Nanobody variants against Thermus thermophilus NusG

The target is the transcription termination/antitermination protein NusG from Thermus thermophilus.

Target sequence: MSIEWYAVHTLVGQEEKAKANLEKRIKAFGLQDKIFQVLIPTEEVVELREGGKKEVVRKKLFPGYLFIQMDLGDEEEPNEAWEVVRGTPGITGFVGAGMRPVPLSPDEVRHILEVSGLLGKKEAPKAQVAFREGDQVRVVSGPFADFTGTVTEINPERGKVKVMVTIFGRETPVELDFSQVVKA

Starting nanobody, numbered sequentially rather than by an antibody scheme: EVQLVESGGGLVQPGRSLTLSCAASGFTISNAVLGWYRQAPGKQRELVAAIRDDDTHYADSVKGRFTISRDNAKNSIYLQMNSLRPEDTALYYCAASDRSYGTRNYYWGQGTQVTVSS

Predicted complex (target, then binder):
């Protein structure tokens, strides 16, 4: 028995549909003893929307991918489990070289399981911002509206972002609320 | 010719107040982004406050103590500084940015010294 985790490609935005289709096919083909988990890694985050309202959302960590725990055996030939996965509507193929899937490394597996909460630890939802350090943003309110700048620091606890904006011919760091900026 | 001329600086004791003024000439401030910067000895120039129309922005270090305002009829910008601290000691600069036919222009004054000392 060679149970490994495998990545498969999907169409972006079709991950849930592809998972549902695969789960139906696992039952229809009686493969519950070969295909054990189908995972869409997500993280719960608190997003600050326009107008400053907080919303808890689930964000996909790997858009366009599913992760499947399955037993493909040690053989080089395709088996029924492999073919059922490949033939599932919404799945475009396994990640890997040539005709054989390449399993995830132990470090990759641990990472995906940790961020998905499957290793027994749950973190409280974190505030999620639409941008990261180094992103270019545009200011949408306040005296600097319509200026653009580069994010230099993010403070999710305070709901603040520090943006380097060129004002008066000078690069000026300004601290703004998340509601005052959008990704450029 | 565009000019920004600051005034109102001086020596004051901690806990006291000052009002800085900045008279603008050669352009109309009504739609401009207007600001006050300060530079302490050996430090970089930092933004203190800005205003455009009725929207304001303040540095954290001065929130609740300083108030930026403007008087379009006098074409002037003000900084009311209350509860002054020794850390507020700096050369204070008035700045403006306006838009003229798709080009953003900016102007600086020469600065006015504020010294807060017991």
């Amino acid at each position: 028995m060679s149970i490994e985790w495998y990545a498969v490609h999907t169409l972006v935005g079709q991950e849930e549909k592809a998972k549902a289709n695969l789960e139906k096919r696992i039952k229809a083909f009686g493969l519950q003893d070969k295909i054990f988990q189908v995972l869409i890694p997500t993280e719960e985050v608190v997003e600050l929307r326009e107008g400053g309202k907080k919303e808890v959302v689930r964000k996909k960590l790997f858009p366009g991918y599913l992760f499947i725990q399955m037993d493909l055996g040690d053989e080089e030939e395709p088996n029924e489990a492999w073919e059922v996965v490949r033939g599932t509507p919404g799945i475009t193929g396994f990640v890997g070289a040539g005709m054989r899937p390449v399993p995830l490394s132990p470090d990759e597996v641990r990472h995906i399981l940790e961020v998905s909460g499957l290793l027994g630890k749950k973190e409280a939802p974190k505030a999620q911002v639409a941008f990261r350090e180094g992103d270019q943003v545009r200011v949408v309110s306040g005296p600097f509206a319509d200026f653009t700048g580069t994010v230099t620091e993010i403070n999710p606890e305070r709901g603040k972002v520090k943006v380097m904006v060129t004002i008066f011919g000078r690069e000026t760091p300004v601290e703004l609320d998340f509601s005052q900026v959008v990704k450029a | 010719e565009v000019q920004l001329v600051e005034s109102g600086g001086g020596l004051v004791q901690p806990g006291r107040s000052l009002t800085l003024s900045c008279a603008a000439s050669g352009f109309t401030i009504s739609n401009a982004v207007l600001g006050w910067y300060r530079q302490a000895p050996g430090k970089q120039r930092e933004l203190v406050a800005a205003i455009r129309d009725d929207d304001t922005h303040y540095a954290d270090s001065v929130k609740g103590r300083f108030t930026i305002s403007r008087d379009n009829a006098k074409n002037s910008i003000y900084l009311q500084m209350n509860s002054l601290r020794p850390e507020d000691t700096a050369l204070y600069y008035c700045a403006a940015s306006d838009r003229s036919y798709g080009t953003r222009n900016y102007y600086w004054g020469q600065g006015t010294q504020v010294t807060v000392s017991s």

Every structure here is computed, and every effect on binding is judged from a predicted complex rather than measured.

The first variant applies V33F+R104M+Y106W to the starting nanobody, the initial parent sequence. Binder Val33 in CDR1 rests against target Phe147 and Phe168, while in CDR3, Arg104 meets target Phe147 and Tyr106 covers target Phe168 and Gly169. If these replacements are applied, binding is predicted to go down. The binder no longer has a reliable placement. Larger rings at positions 33 and 106 may crowd target Phe168, though no replacement is tested alone.

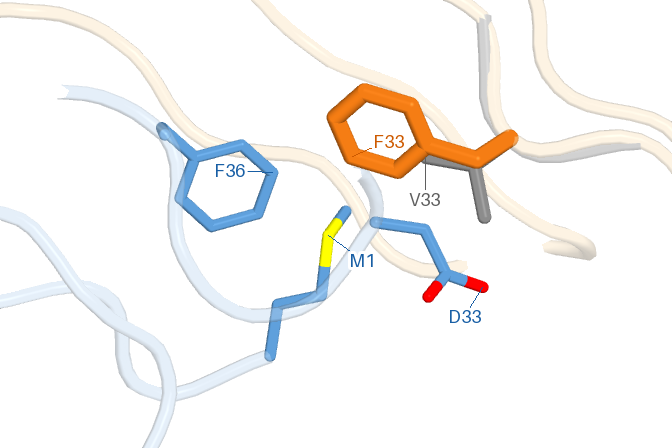
V33F with target Met1, Asp33 and Phe36, showing the old side chain in gray, the new one in orange and target residues in blue. In every panel, a dashed line is a polar contact in that particular model; the text counts only contacts that most of the models share.

A50F+I51W+R52L changes a stretch of CDR2. Binder Ala50 lies against target Phe144, Ile51 grazes target Pro143, and Arg52 leans on that proline while hydrogen bonding to the backbone of target Ala145. Carrying these replacements, the binder forms a predicted interaction far weaker than that of the parent sequence. Its position becomes uncertain, possibly because the surface around target Pro143 and Phe144 cannot accommodate the added bulk.

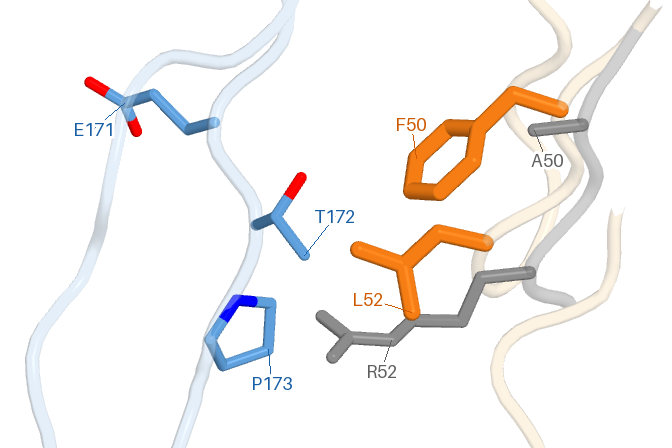
R52L and A50F with target Glu171, Thr172 and Pro173.

L34Y+R52V+H57I replaces binder Arg52 together with Leu34, which only brushes target Phe168, and His57, which sits against target Pro143 and Phe144. In terms of predicted binding, this is a large step backward from the parent sequence. No dependable contacts emerge. Short, branched side chains may be poor substitutes for the reach of arginine and the flat ring of histidine.

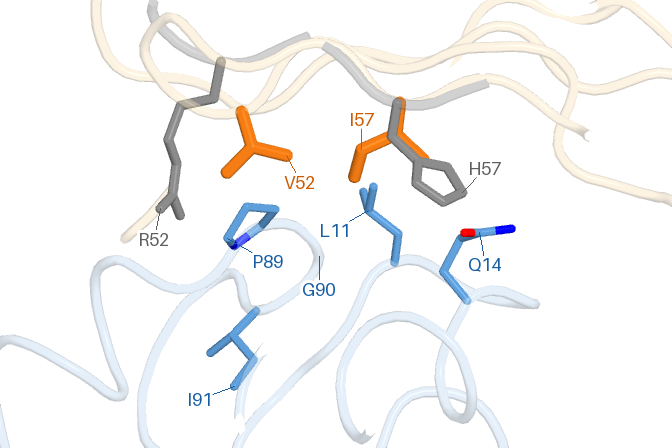
H57I and R52V with target Leu11, Gln14, Pro89, Gly90 and Ile91.

L34W+D55M+R104L alters binder Leu34 near target Phe168, Asp55 in CDR2 against target Gly142 and Pro143, and Arg104 against target Phe147. When it is applied, binding is expected to weaken. Binder Met55 keeps the old contacts and also reaches target Gly117 and Leu118, but Trp34 still hardly meets the target and Leu104 has no lasting contact. Binder Asp54 also comes close to target Glu44. That repulsion and the lost packing at position 104 may outweigh the methionine's extra reach.

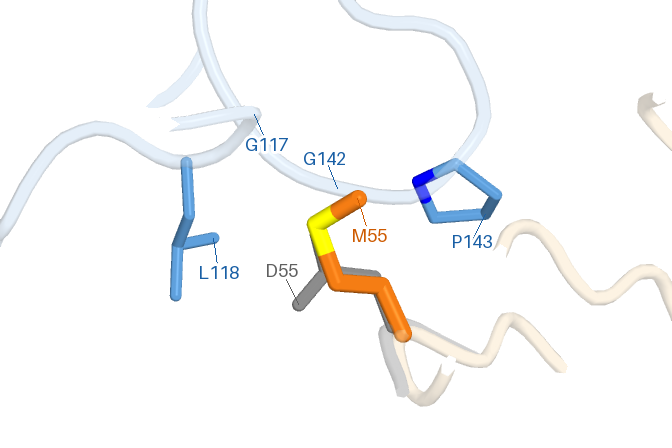
D55M with target Gly117, Leu118, Gly142 and Pro143.

I51Y+R52M+T56M exchanges binder Arg52, with its hydrogen bond to the target backbone, and two CDR2 neighbors that only skim target Pro143. The predictions suggest that this set, placed in the parent sequence, is strongly unfavorable to binding. There is no trustworthy bound arrangement to inspect. Methionine offers much of arginine's length without its charge, so the charge may matter, but the enlarged neighbors could equally distort the loop.

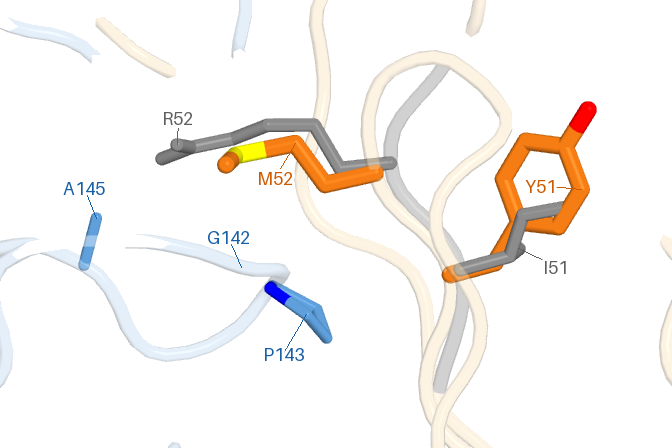
R52M and I51Y with target Gly142, Pro143 and Ala145.

L34F+A95W+R104M changes binder Ala95, which contacts target Phe168 from the base of CDR3, along with the marginal Leu34 and Arg104, the partner of target Phe147. With these in place, the binder is predicted to underperform the parent sequence. It cannot be placed with confidence. One plausible reason is that alanine leaves room for the ring of target Phe168 and tryptophan fills that room.

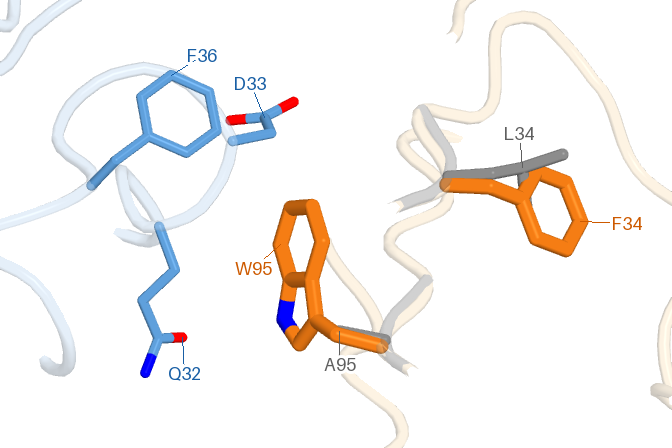
A95W and L34F with target Gln32, Asp33 and Phe36.

A50W+R52I+S97V replaces binder Ala50 against target Phe144, Arg52 against target Pro143, and Ser97 in CDR3 against target Phe168. If it is applied, computed binding falls sharply. The resulting complex is too uncertain to assign contacts. As with phenylalanine at position 50, a large ring may collide with target Phe144, although both variants also remove binder Arg52.

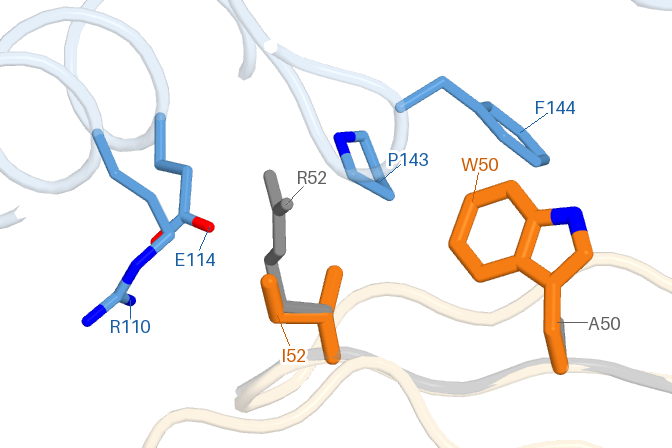
R52I and A50W with target Arg110, Glu114, Pro143 and Phe144.

V33I+D55N+H57Y is also made on the starting sequence. Binder Val33 touches target Phe147 and Phe168, Asp55 touches target Gly142 and Pro143, and His57 touches target Pro143 and Phe144. Carrying these replacements, the binder forms a stronger predicted interaction than the parent sequence does, and it becomes the new parent. Binder Ile33 adds target Ile167 to its contacts, and Asn55 keeps those of the aspartate. Tyr57 stays on target Pro143 and Phe144, extends to target Val174 and hydrogen bonds to the backbone of target Glu175. Modest growth probably suits this surface by preserving the existing packing while reaching a little farther.

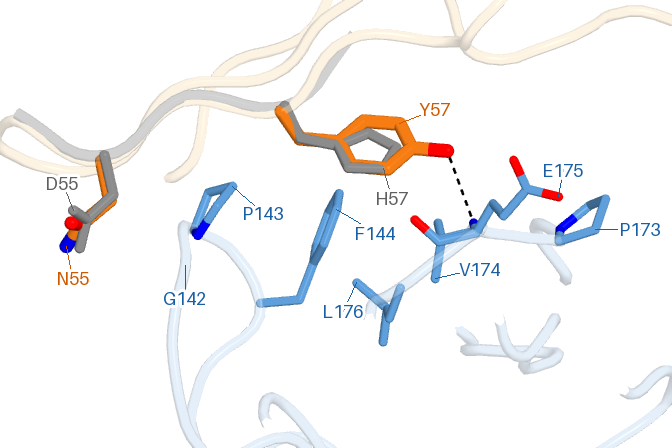
H57Y and D55N with target Gly142, Pro143, Phe144, Val174 and Glu175.

L34E+R52V+S97W changes binder Leu34 and Ser97, respectively beside and against target Phe168, and Arg52 on target Pro143. For binding, it is a large predicted step backward from the new parent sequence. No convincing placement is found. Beyond shortening residue 52 and enlarging residue 97, it puts a charge at position 34, which usually faces a nanobody's core, so the fold itself may suffer.

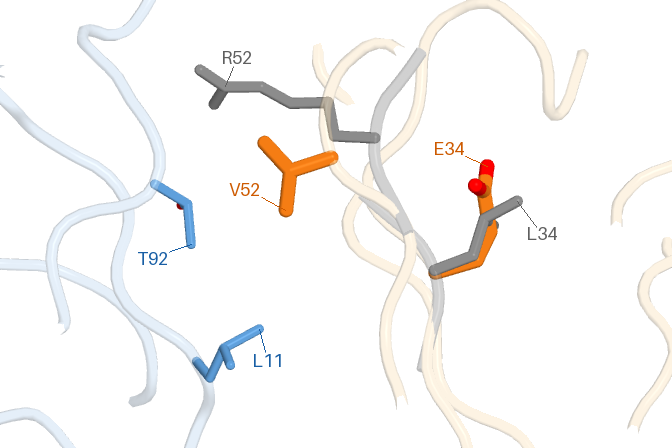
R52V and L34E with target Leu11 and Thr92.

N31G+I33V+N55D changes binder Asn31, a CDR1 residue with no stable target contact, and reverts Ile33 (on target Phe147, Ile167 and Phe168) and Asn55 (on target Gly142 and Pro143). When it is applied, binding is expected to stay about the same, and the parent sequence is kept. Binder Val33 trades target Ile167 for Phe144, and Asp55 keeps the same partners. Elsewhere, binder Arg104 regains target Phe147, Leu47 loses target Phe144, and Asp60 loses a salt bridge with target Arg158. Since the reversions cost little, Tyr57 probably supplies most of the earlier gain, unless Gly31 is compensating.

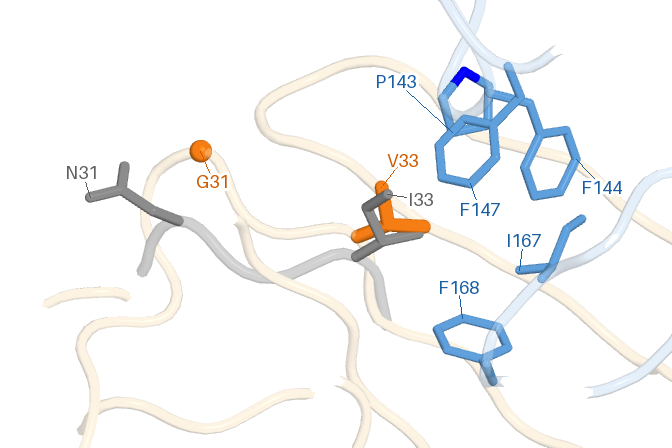
I33V and N31G with target Pro143, Phe144, Phe147, Ile167 and Phe168.

N31G+R52K+Y106N replaces the binder's noncontacting Asn31, Arg52 on target Pro143 and Ala145, and Tyr106 on target Phe168 and Gly169. Placed in the parent sequence, the set seems slightly favorable to predicted binding, and all three are carried forward. Binder Lys52 still lies on target Pro143 but lacks the backbone hydrogen bond, Asn106 keeps the tyrosine's partners, and Gly31 makes no steady contact. Binder Arg104 returns to target Phe147. The hydrogen bond from position 52 thus appears dispensable, and a long, flexible, positive side chain may be what counts.

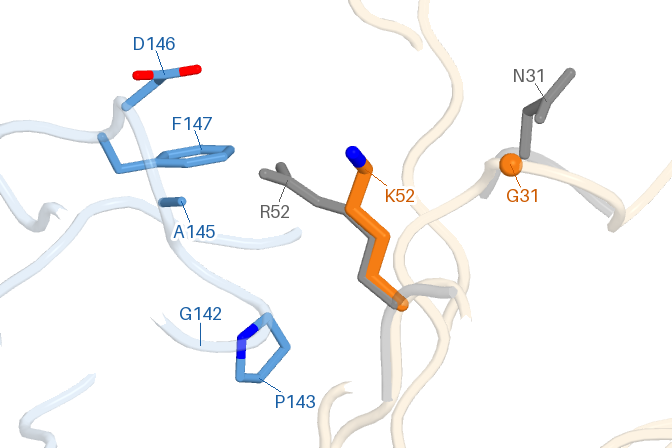
R52K and N31G with target Gly142, Pro143, Ala145, Asp146 and Phe147.

I29V+D98E+Y101R involves binder Ile29 in CDR1 and Asp98 and Tyr101 in CDR3, none of which consistently touches the target. With these in place, the binder slightly outperforms the parent sequence in predicted binding and succeeds it. The new residues make no steady contacts either, so the interface does not explain the gain.

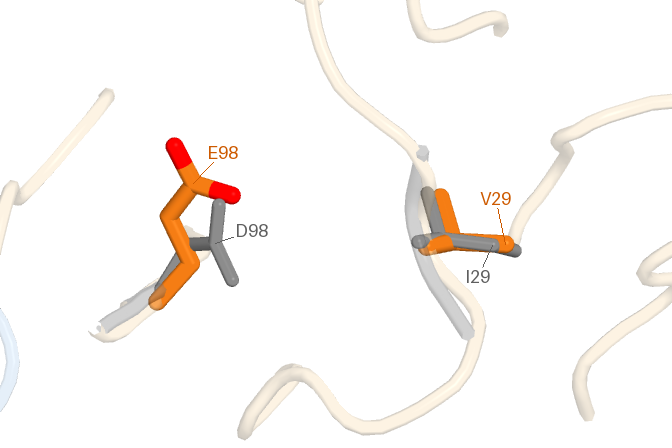
I29V and D98E, with no target residue close enough to be drawn.

L34I+N55T+S97W changes binder Leu34 at the fringe of target Phe168, Asn55 on target Gly142 and Pro143, and Ser97 on target Phe168. If it is applied, binding is predicted to drop. Binder Ile34 and Thr55 keep the old contacts, while Trp97 spreads over target Phe147, Ile167 and Phe168. Binder Tyr57 gains packing with target Glu175 and Asn106 a hydrogen bond to the backbone of target Phe168, but Arg104 loses target Phe147. The tryptophan may displace that arginine, and the added contacts do not translate into a better prediction.

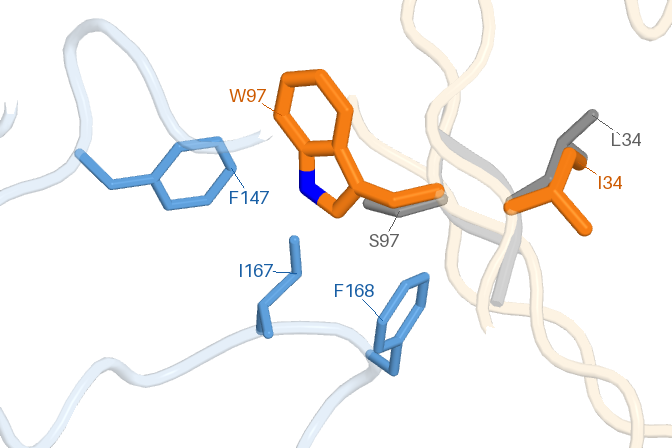
S97W and L34I with target Phe147, Ile167 and Phe168.

D53G+R101G+N106Y puts glycine in place of binder Asp53 and Arg101, neither in steady contact with the target, and restores tyrosine where Asn106 meets target Phe168 and Gly169. Carrying it, the binder forms a modelled interaction weaker than that of the parent sequence. Tyr106 touches the same two residues and the glycines add nothing, so contacts leave the loss unexplained. Extra flexibility in CDR2 and CDR3 is one possibility.

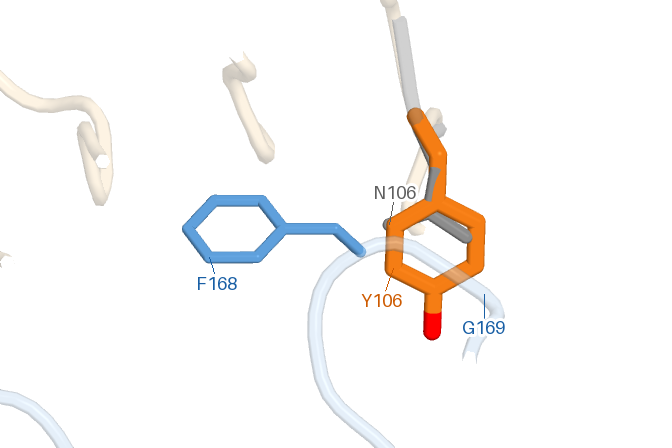
N106Y with target Phe168 and Gly169.

K52F+N55M+R104M replaces binder Lys52 on target Pro143, Asn55 on target Gly142 and Pro143, and Arg104 on target Phe147. In terms of predicted binding, it is a step backward from the parent sequence. All three keep their partners, and binder Asn106 gains a hydrogen bond to the backbone of target Gly169, so the contacts offer no clear cause. These positions may be partly exposed, suiting side chains that pack with their stems and keep polar tips in water.

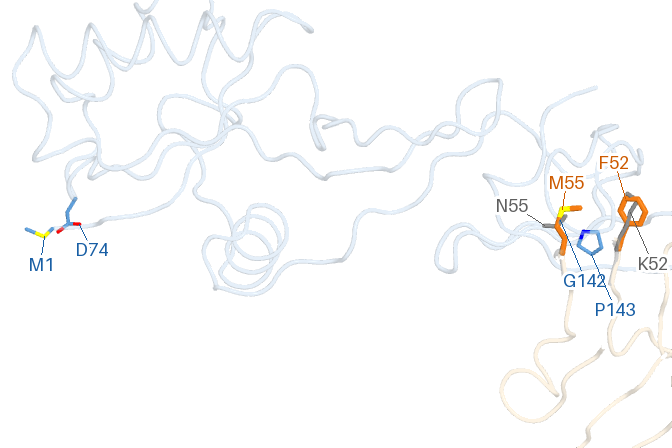
N55M and K52F with target Met1, Asp74, Gly142 and Pro143.

The best design overall carries I29V+N31G+V33I+R52K+D55N+H57Y+D98E+Y101R+Y106N. It is predicted to bind far better than the starting nanobody, with moderate confidence in the modelled interface.

Final sequence: EVQLVESGGGLVQPGRSLTLSCAASGFTVSGAILGWYRQAPGKQRELVAAIKDDNTYYADSVKGRFTISRDNAKNSIYLQMNSLRPEDTALYYCAASERSRGTRNNYWGQGTQVTVSS

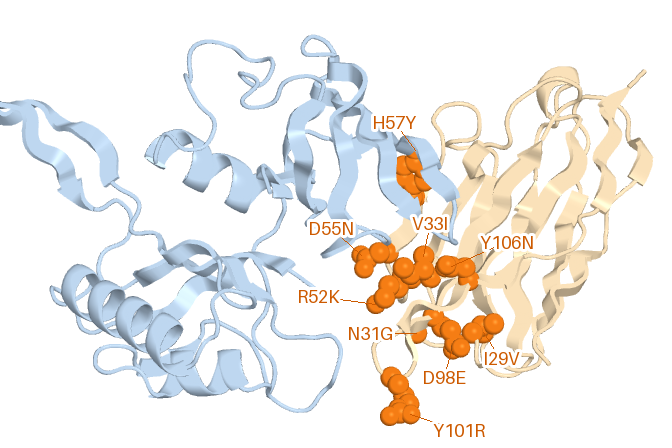
The whole final complex, with the target in pale blue, the binder in pale orange and side chains that differ from the start as orange spheres.

The predictions favor a binder that fits closely around two hydrophobic areas of NusG. At target Pro143 and Phe144, they favor binder Tyr57, the best-supported replacement, whose ring packs while the residue hydrogen bonds to the target backbone. It is accompanied by a small Ala50, lysine or arginine at 52, and asparagine or aspartate at 55. At target Phe147 and Phe168, they favor binder isoleucine or valine at 33, small residues at 95 and 97, and Arg104, with asparagine sufficient at 106.

The binder's framework residues Tyr37, Leu47 and Trp108 complete the interface, and Asp60 pairs with target Arg158, though none is varied here. Also untested are the like charges of binder Arg45, Asp60 and Lys63 near target Arg170, Glu175 and Lys160, respectively.

Because replacements come in groups, these preferences are inferences. With that limit, the predictions favor keeping binder Leu34 and avoiding large aromatic rings at 33, 50, 95 and 97, as well as hydrophobic replacements at 52, 55 and 104.